# Mutating a minibinder against coiled-coil domain-containing protein 115

The target is coiled-coil domain-containing protein 115 from Polyphaga, possibly just one domain of it: MSEELEKVCETLDKLTLDALTLMEEQIQLKLSLENAMVAGESNLAKTRYILGQNSVSVLQLPSEDAEMTANVKVVDKSEKYLDCKAVEIQKCGGEDVPNPLKWFGVLVPQNLHNAQKMFTQAINYVVDSVNVQRKLEETCVKLKQLKEYKKELLG

The starting design is a 65-residue minibinder: RRYRSPAPADEFADELEEIMRKLPRLSGGPRSRSGGRRRSREELKMIAERIKYLKKRLQRERDAR

The predicted pose of the binder on its target:
């Protein structure tokens, strides 16, 4: 019984360290996401300025943001097994999926390419953040359960 | 209460709970309905430094066992 209690306390300490690490990752992902969004928006604003604020083609293409989503999809990986639901990025670019930037033709400013890169990276950060949040919630459930078990051993 | 197991994580329980309560807002949680609830970059960095401190303290107390 004393050996069991010592194992429980060590597991509690490990789970607490894991939770703290996941919290750090969440904060870093949030900061990285903000950086990517600001950079993407800045490049997009420069693109609009270069192409002229009255360009009809720029206004029409932003309304088709759904096609940028078609190049990158977020899918549930898990079939709800082992308490693990993971989200991962399914790359749809390449052979069969058109690159939305080609709709601007051959006169695409480099800033538009940079904006696409930054927003794609932002999507990666969102997916990672969701996965980290799910692991953190799972870790917190384990912590709560183990704390209750520790109380039973002390009783 | 006759016997108490030394578990450093128990000493941090209240602070851990408070930090965990704050984290949903960091990830854009469903409670962002009120304006001004969003944490600034400086607050996020301060929370990250606090978390680093708690990790180091917990590790030191584990090593002292």
């Amino acid at each position: 019984m004393s050996e069991e209690l010592e194992k429980v306390c060590e597991t509690l300490d490990k789970l607490t360290l894991d939770a703290l690490t996941l919290m750090e990752e969440q904060i870093q992902l949030k900061l990285s996401l903000e950086n990517a969004m600001v950079a993407g928006e800045s490049n997009l604003a420069k693109t609009r300025y270069i192409l002229g604020q009255n360009s009809v083609s720029v206004l029409q293409l932003p309304s088709e943001d759904a096609e940028m989503t078609a190049n990158v999809k977020v899918v549930d990986k898990s079939e709800k097994y082992l308490d693990c639901k993971a989200v991962e990025i399914q790359k749809c670019g390449g052979e069969d999926v058109p690159n939305p930037l080609k709709w601007f033709g051959v006169l695409v400013p480099q800033n538009l390419h940079n904006a696409q890169k930054m927003f794609t990276q932002a999507i990666n950060y969102v997916v990672d953040s969701v996965n980290v949040q799910r692991k953190l919630e799972e870790t917190c459930v384990k912590l709560k359960q183990l704390k209750e078990y520790k109380k039973e051993l002390l009783g | 209460r006759r016997y108490r197991s030394p578990a450093p994580a128990d000493e941090f329980a209240d602070e851990l709970e408070e930090i965990m309560r704050k984290l949903p807002r960091l990830s854009g949680g469903p409670r962002s309905r009120s304006g001004g609830r969003r944490r600034s970059r400086e607050e996020l960095k301060m929370i990250a430094e606090r978390i680093k401190y708690l990790k180091k303290r917990l590790q030191r107390e584990r090593d002292a066992r």

The site lies mostly along one target helix, where the hydrophobic L17, L20, M23, I27 and L31 run between charged residues such as D13, E24 and E34. The target's C140 and K150 lie alongside, and the binder covers this surface with two helices. Every structure and outcome here is computed, and none is a laboratory measurement.

## R62Y

R62Y yields a binder predicted to grip the target about as firmly as the starting design. In the binder's second helix, R62 lies against the target's D13 and L17. Tyrosine leaves L17, rests on E10, D13 and K14, and hydrogen-bonds to E10. The exchange appears even, and arginine stays.

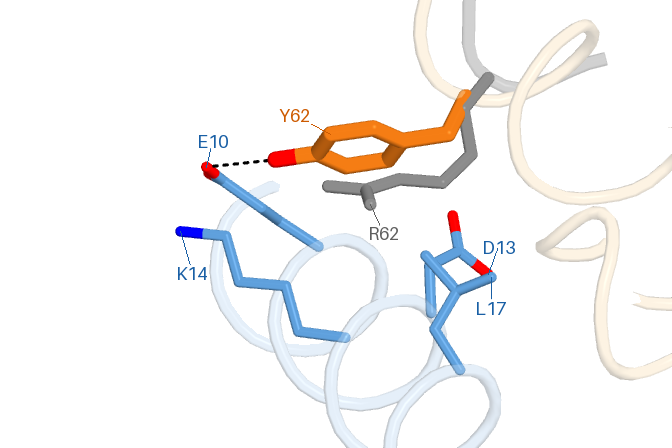
R62Y near the target's E10, D13, K14 and L17, with the old side chain gray, the new one orange and target residues blue. Only one of the repeated predictions is pictured each time, with dashes for its possible hydrogen bonds; a bond that most other predictions lack is treated as absent in the text.

## P6N

For P6N, predicted affinity is similar to that of the best design so far. Position 6 sits in the binder's opening loop, where neither proline nor asparagine makes steady contact with the target. The mutation is set aside.

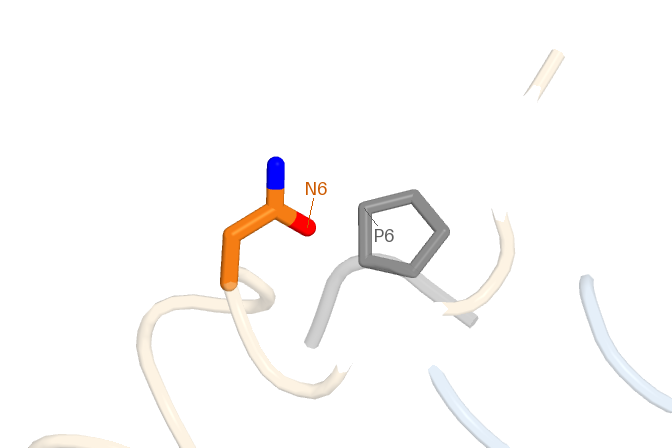
P6N, with the old binder laid onto the new pose and no target residue close enough to draw.

## M20I

With M20I, the binder is expected to bind about as tightly. This first-helix position touches the target's M23 and C140 with either side chain, so the patch seems to accept a branched hydrophobic residue as readily as a flexible one. Methionine stays.

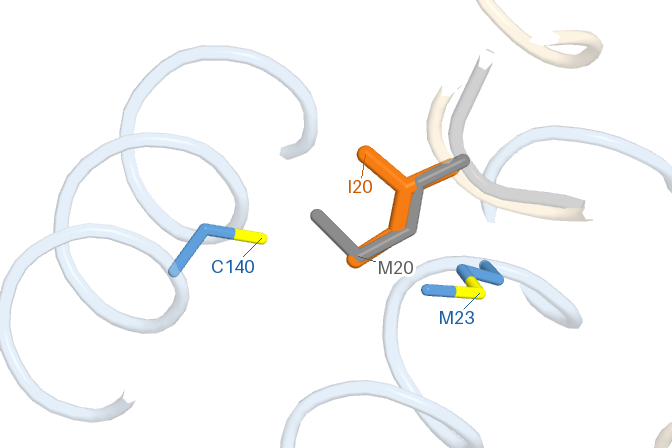
M20I beside the target's M23 and C140.

## S27M

Under S27M, predicted binding is better. The serine, in the binder's first helix, has no steady partner, whereas methionine reaches the target's Q26 and K30. Although both are polar at their tips, their carbon-rich stems offer a surface for a hydrophobic side chain, which probably explains the gain. This becomes the best design so far.

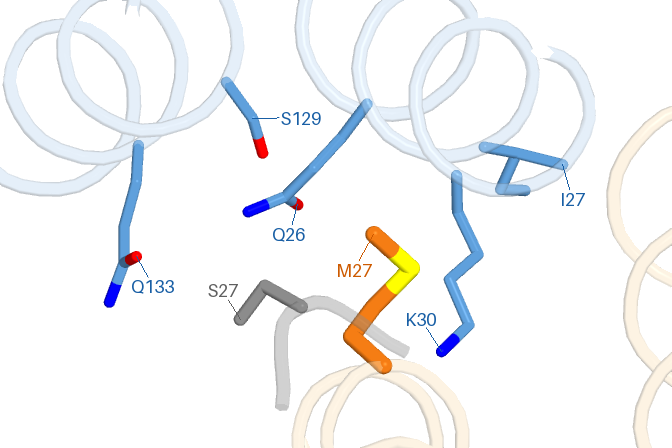
S27M among the target's Q26, I27, K30, S129 and Q133.

## R62Y with M27 in place

On this background, R62Y is predicted to be roughly affinity-neutral. Tyrosine trades arginine's contacts with the target's D13 and L17 for one with K14. Elsewhere, the binder's P8 meets D13 and its K55 leaves L17. The rearrangement is not kept.

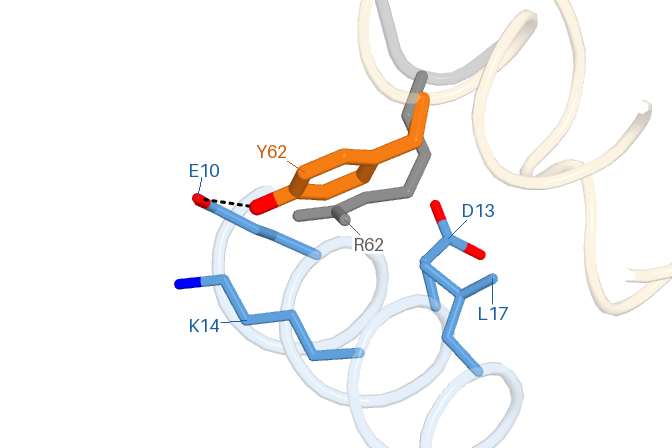
R62Y near the target's E10, D13, K14 and L17.

## A7Y, D10I, L23V and R41H

Owing to these four mutations, the modelled complex weakens. In the binder's loop, Y7 spreads across the target's E6, C9, E10 and D13, where alanine touches only C9. In the first helix, however, I10 cannot form aspartate's salt bridge to the target's K150, and the shorter V23 keeps the target's I27 but loses M23.

In the second helix, H41 retains the target's L31, but a hydrogen bond to E34 replaces arginine's salt bridge, and the bond to N35 disappears. These losses plausibly outweigh the tyrosine's added surface, though no single mutation can be blamed. All four are dropped.

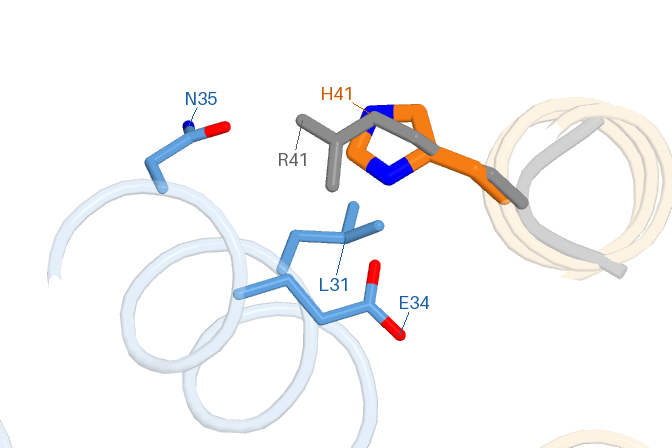
R41H beside the target's L31, E34 and N35.

## L16R

L16R yields a binder predicted to grip less firmly than the best design so far. In the first helix, leucine rests on the target's L20. Arginine turns toward L12 and D13 instead, forming a salt bridge with D13 but approaching the positive K150.

The pose shifts, and the binder's M20, L23 and M27 lose their respective contacts with the target's M23, I27 and K30, although other contacts form. A new salt bridge apparently cannot repay disrupted hydrophobic packing and a nearby like charge. Leucine stays.

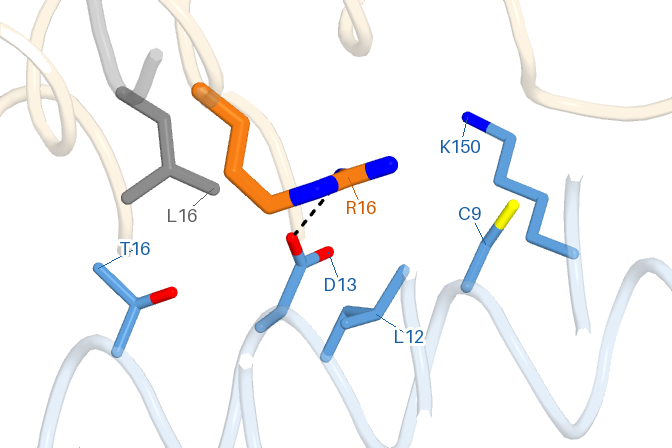
L16R near the target's C9, L12, D13, T16 and K150, with the old binder laid onto the new pose.

## P6N, L23F, I47L and K55R

For this combination, predicted affinity is higher. The binder's F23 keeps leucine's contacts with the target's M23 and I27, and its larger ring also reaches Q26 and L136. In the second helix, L47 sits on the target's I27 just as isoleucine does. R55 preserves lysine's salt bridge to the target's E24 and lies along L20, T21 and E24, giving up L17 and a hydrogen bond to T21. The binder's N6 still has no steady partner.

Fuller packing by phenylalanine is an attractive explanation, but its contribution is not isolated. All four mutations carry forward in the best design so far.

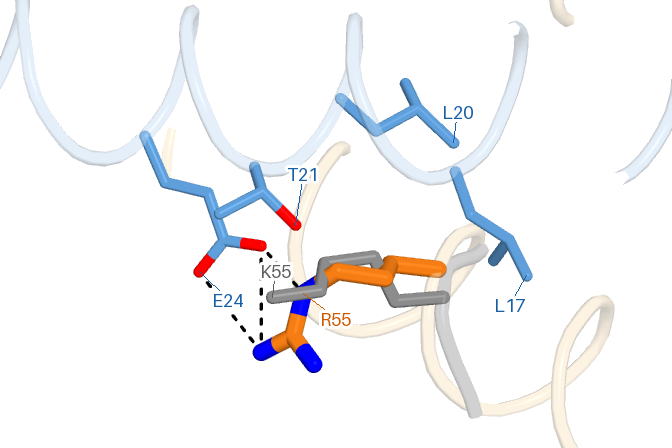
K55R among the target's L17, L20, T21 and E24.

## L16Q, I19V, F23L and I51Y

With these mutations, the binder is expected to bind far less tightly. Its polar Q16 hydrogen-bonds to the target's T16 but abandons L20. V19 rests on the target's M23, which isoleucine only grazes here. The binder's L23 reaches the target's L136 and C140 but loses the ring's contacts with M23, Q26 and I27.

In the second helix, the bulky Y51 keeps the target's L20 and M23 while exchanging E24 for I27, and the whole pose shifts. Reshaping so much of the hydrophobic centre at once probably spoils the fit, though the individual effects cannot be separated. None is kept.

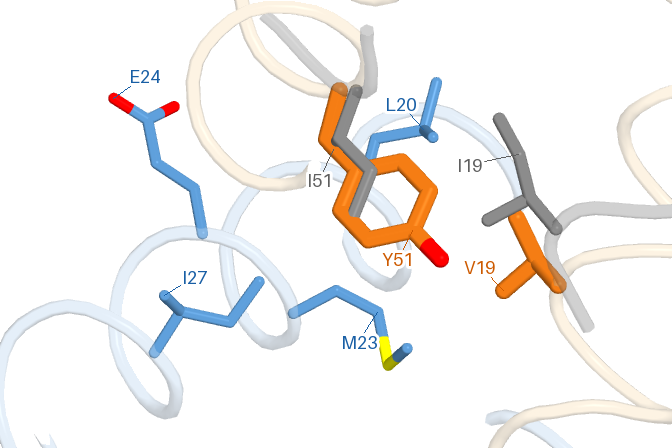
I51Y and I19V near the target's L20, M23, E24 and I27.

## A48L

Under A48L, predicted binding is essentially unaffected. Alanine in the second helix touches the target's I27, and leucine adds E24 and Q28. There is evidently room for a larger side chain, but more contact does not guarantee a benefit. Alanine stays.

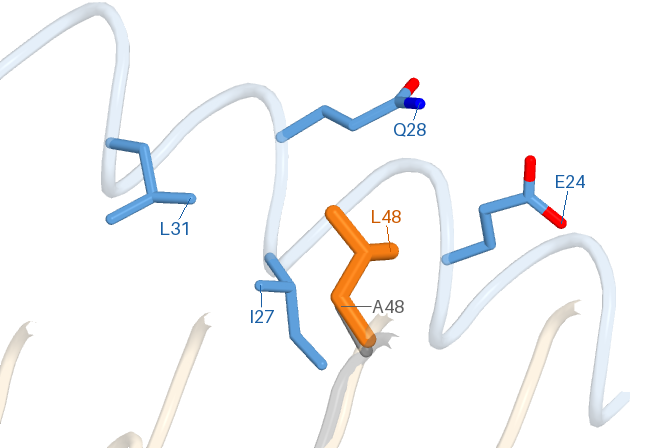
A48L beside the target's E24, I27, Q28 and L31.

## P8V

P8V is predicted to enhance affinity. Both residues lie against the target's D13 at the start of the binder's first helix, but valine adds a backbone hydrogen bond to it. Proline has no backbone NH to donate, so freeing that group while keeping the packing may explain the gain. The binder's A7 also meets the target's L12, and its I19 settles onto M23. This is now the best design so far.

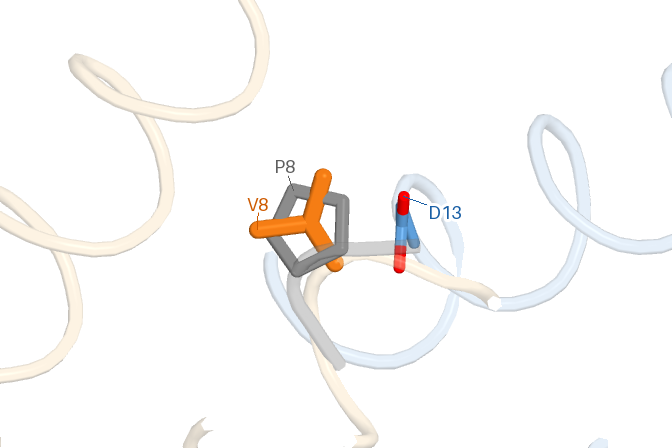
P8V beside the target's D13.

## R41Q

With R41Q, the modelled complex holds about as well as before. Glutamine gives up arginine's salt bridge to the target's E34 and its bond to the L31 backbone, yet still lies against L31 and hydrogen-bonds to E34 and N35. A neutral polar residue seems sufficient here. Arginine is retained.

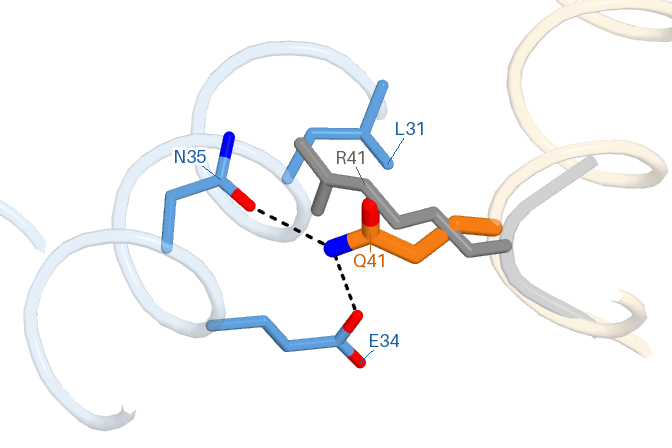
R41Q beside the target's L31, E34 and N35.

## R37Y

R37Y yields a binder predicted to grip about as firmly. Arginine in the second helix only brushes the target's E34, while tyrosine lies against it. This peripheral contact seems to add little and is not kept.

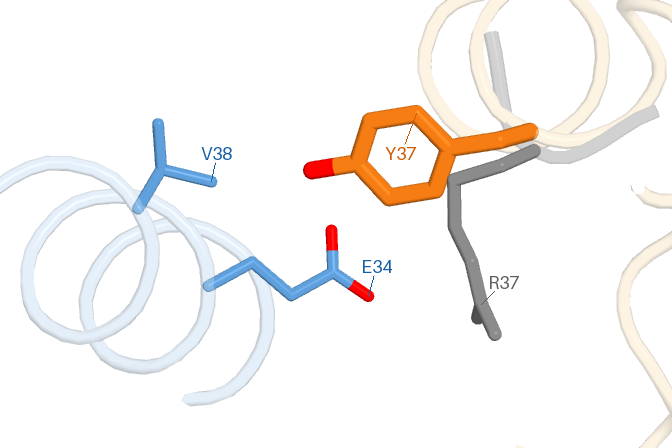
R37Y near the target's E34 and V38.

## I19V

For I19V alone, predicted affinity is similar. Removing one carbon turns steady contact with the target's M23 into a light touch on L20 and M23. This tolerance suggests that I19V was not the main cause of the earlier large loss, although the background differs. Isoleucine stays.

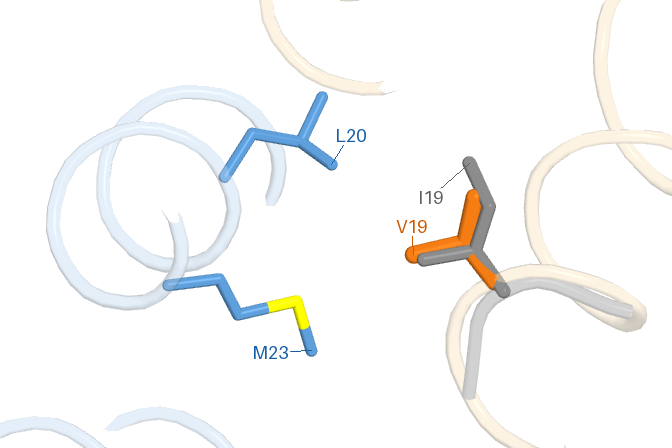
I19V beside the target's L20 and M23.

## K52R

With K52R, the binder is expected to bind about as tightly. In the second helix, arginine rests on the target's E24, which lysine scarcely reaches. The charge is unchanged and no salt bridge appears, which may be why little follows. Lysine stays.

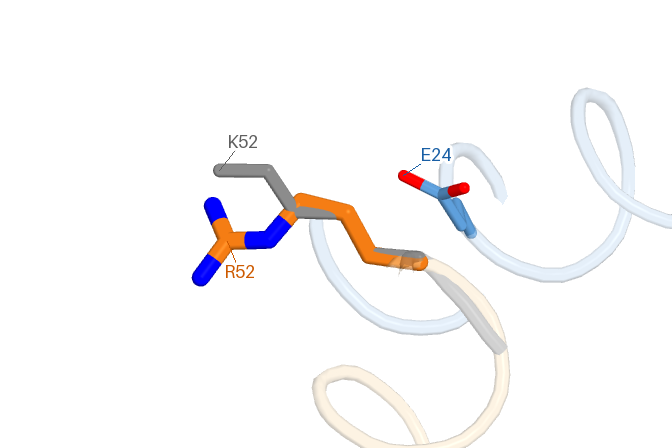
K52R beside the target's E24.

## R62Y with V8 in place

Under R62Y, predicted binding is again about the same. Tyrosine keeps arginine's present contacts with the target's K14 and L17, adds E10 and D13, and hydrogen-bonds to E10. The contacts do not explain why this brings no gain, and arginine remains.

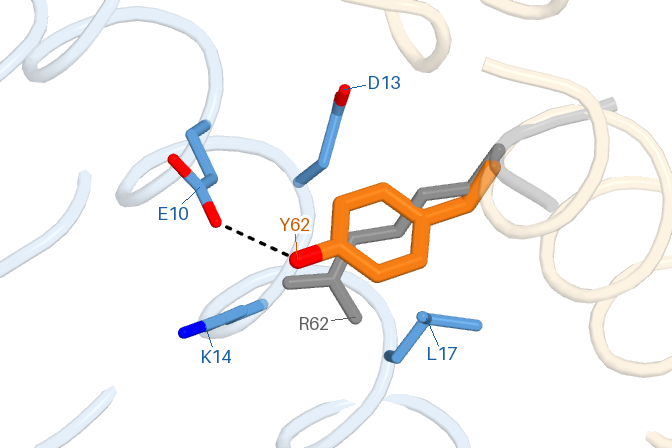
R62Y among the target's E10, D13, K14 and L17.

## S34E

S34E is predicted to be affinity-neutral. Neither side chain at this second-helix position steadily touches the target, so the added charge has no evident partner. Serine stays.

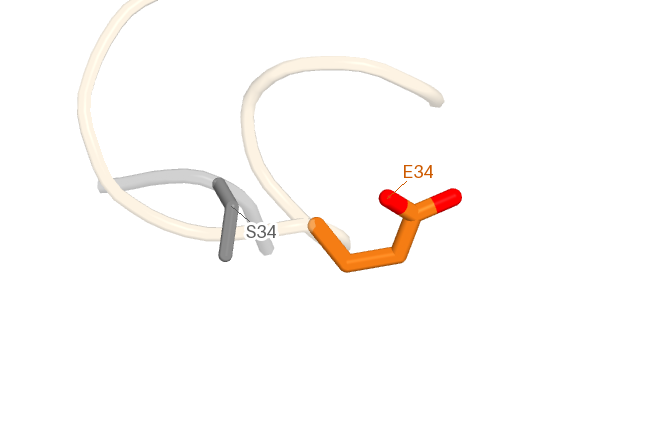
S34E, with no target residue close enough to draw.

## V8K, I19T, M27Y and L58F

Owing to these mutations, the modelled complex weakens. The binder's K8 loses both the packing and the backbone bond to the target's D13, so an available NH is not enough by itself. Its neighbours loosen too: A9 loses its own backbone bond to D13, and A7 leaves the target's C9 and L12. The more polar T19 lets go of the target's M23.

Meanwhile, the binder's Y27 keeps methionine's partners and adds a backbone hydrogen bond with the target's K30. Its F58 adds the target's D13 to leucine's T16 and L17. Detachment at the start of the first helix may outweigh these additions, but no mutation is tested separately. All are dropped.

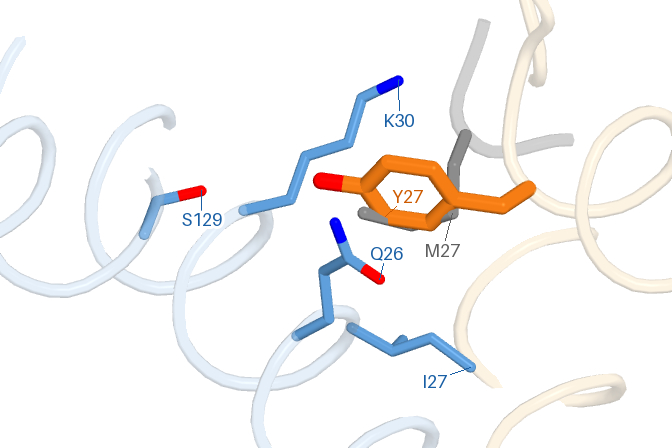
M27Y near the target's Q26, I27, K30 and S129.

## N6E

N6E yields a binder predicted to grip about as firmly as the best design so far. Both loop residues only skim the target's C9 and K150, and glutamate forms no salt bridge with that lysine. Asparagine stays.

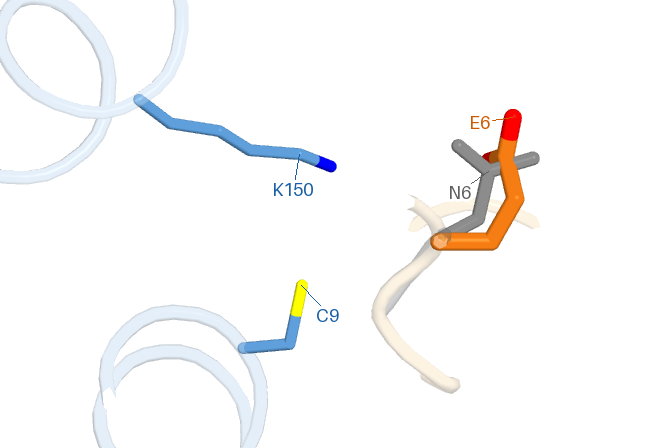
N6E near the target's C9 and K150.

## What this target wants from a binder

The best design overall carries P6N, P8V, L23F, S27M, I47L and K55R, and is predicted to bind far better than the starting design: RRYRSNAVADEFADELEEIMRKFPRLMGGPRSRSGGRRRSREELKMLAERIKYLRKRLQRERDAR

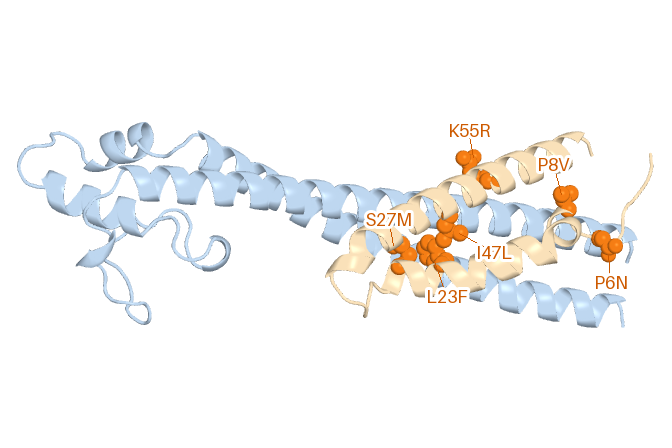
The final complex, with the target pale blue, the binder pale orange and the side chains that differ from the start as orange spheres.

The predictions favor continuous hydrophobic cover over the target's L17, L20, M23 and I27. The binder supplies it with L16, I19, M20 and F23 in its first helix and L44, L47, I51, L54 and L58 in its second. The clearest individual gains come from methionine at binder position 27, reaching the target's Q26 and K30, and valine at position 8, packing and hydrogen-bonding at D13. Phenylalanine at position 23 has support only as part of a combination.

Around this core, the favored design pairs its D10 with the target's K150, its R55 with E24, and its R41 with E34 and N35, though glutamine also serves at 41. Binder positions 6, 34, 37, 48, 52 and 62 tolerate the substitutions tried without predicted benefit, and 19 and 20 accept conservative hydrophobic swaps. The predictions argue against arginine at binder position 16 and, less specifically, against combinations that make the core more polar, reduce packing at position 23 or detach the first helix from the target's D13.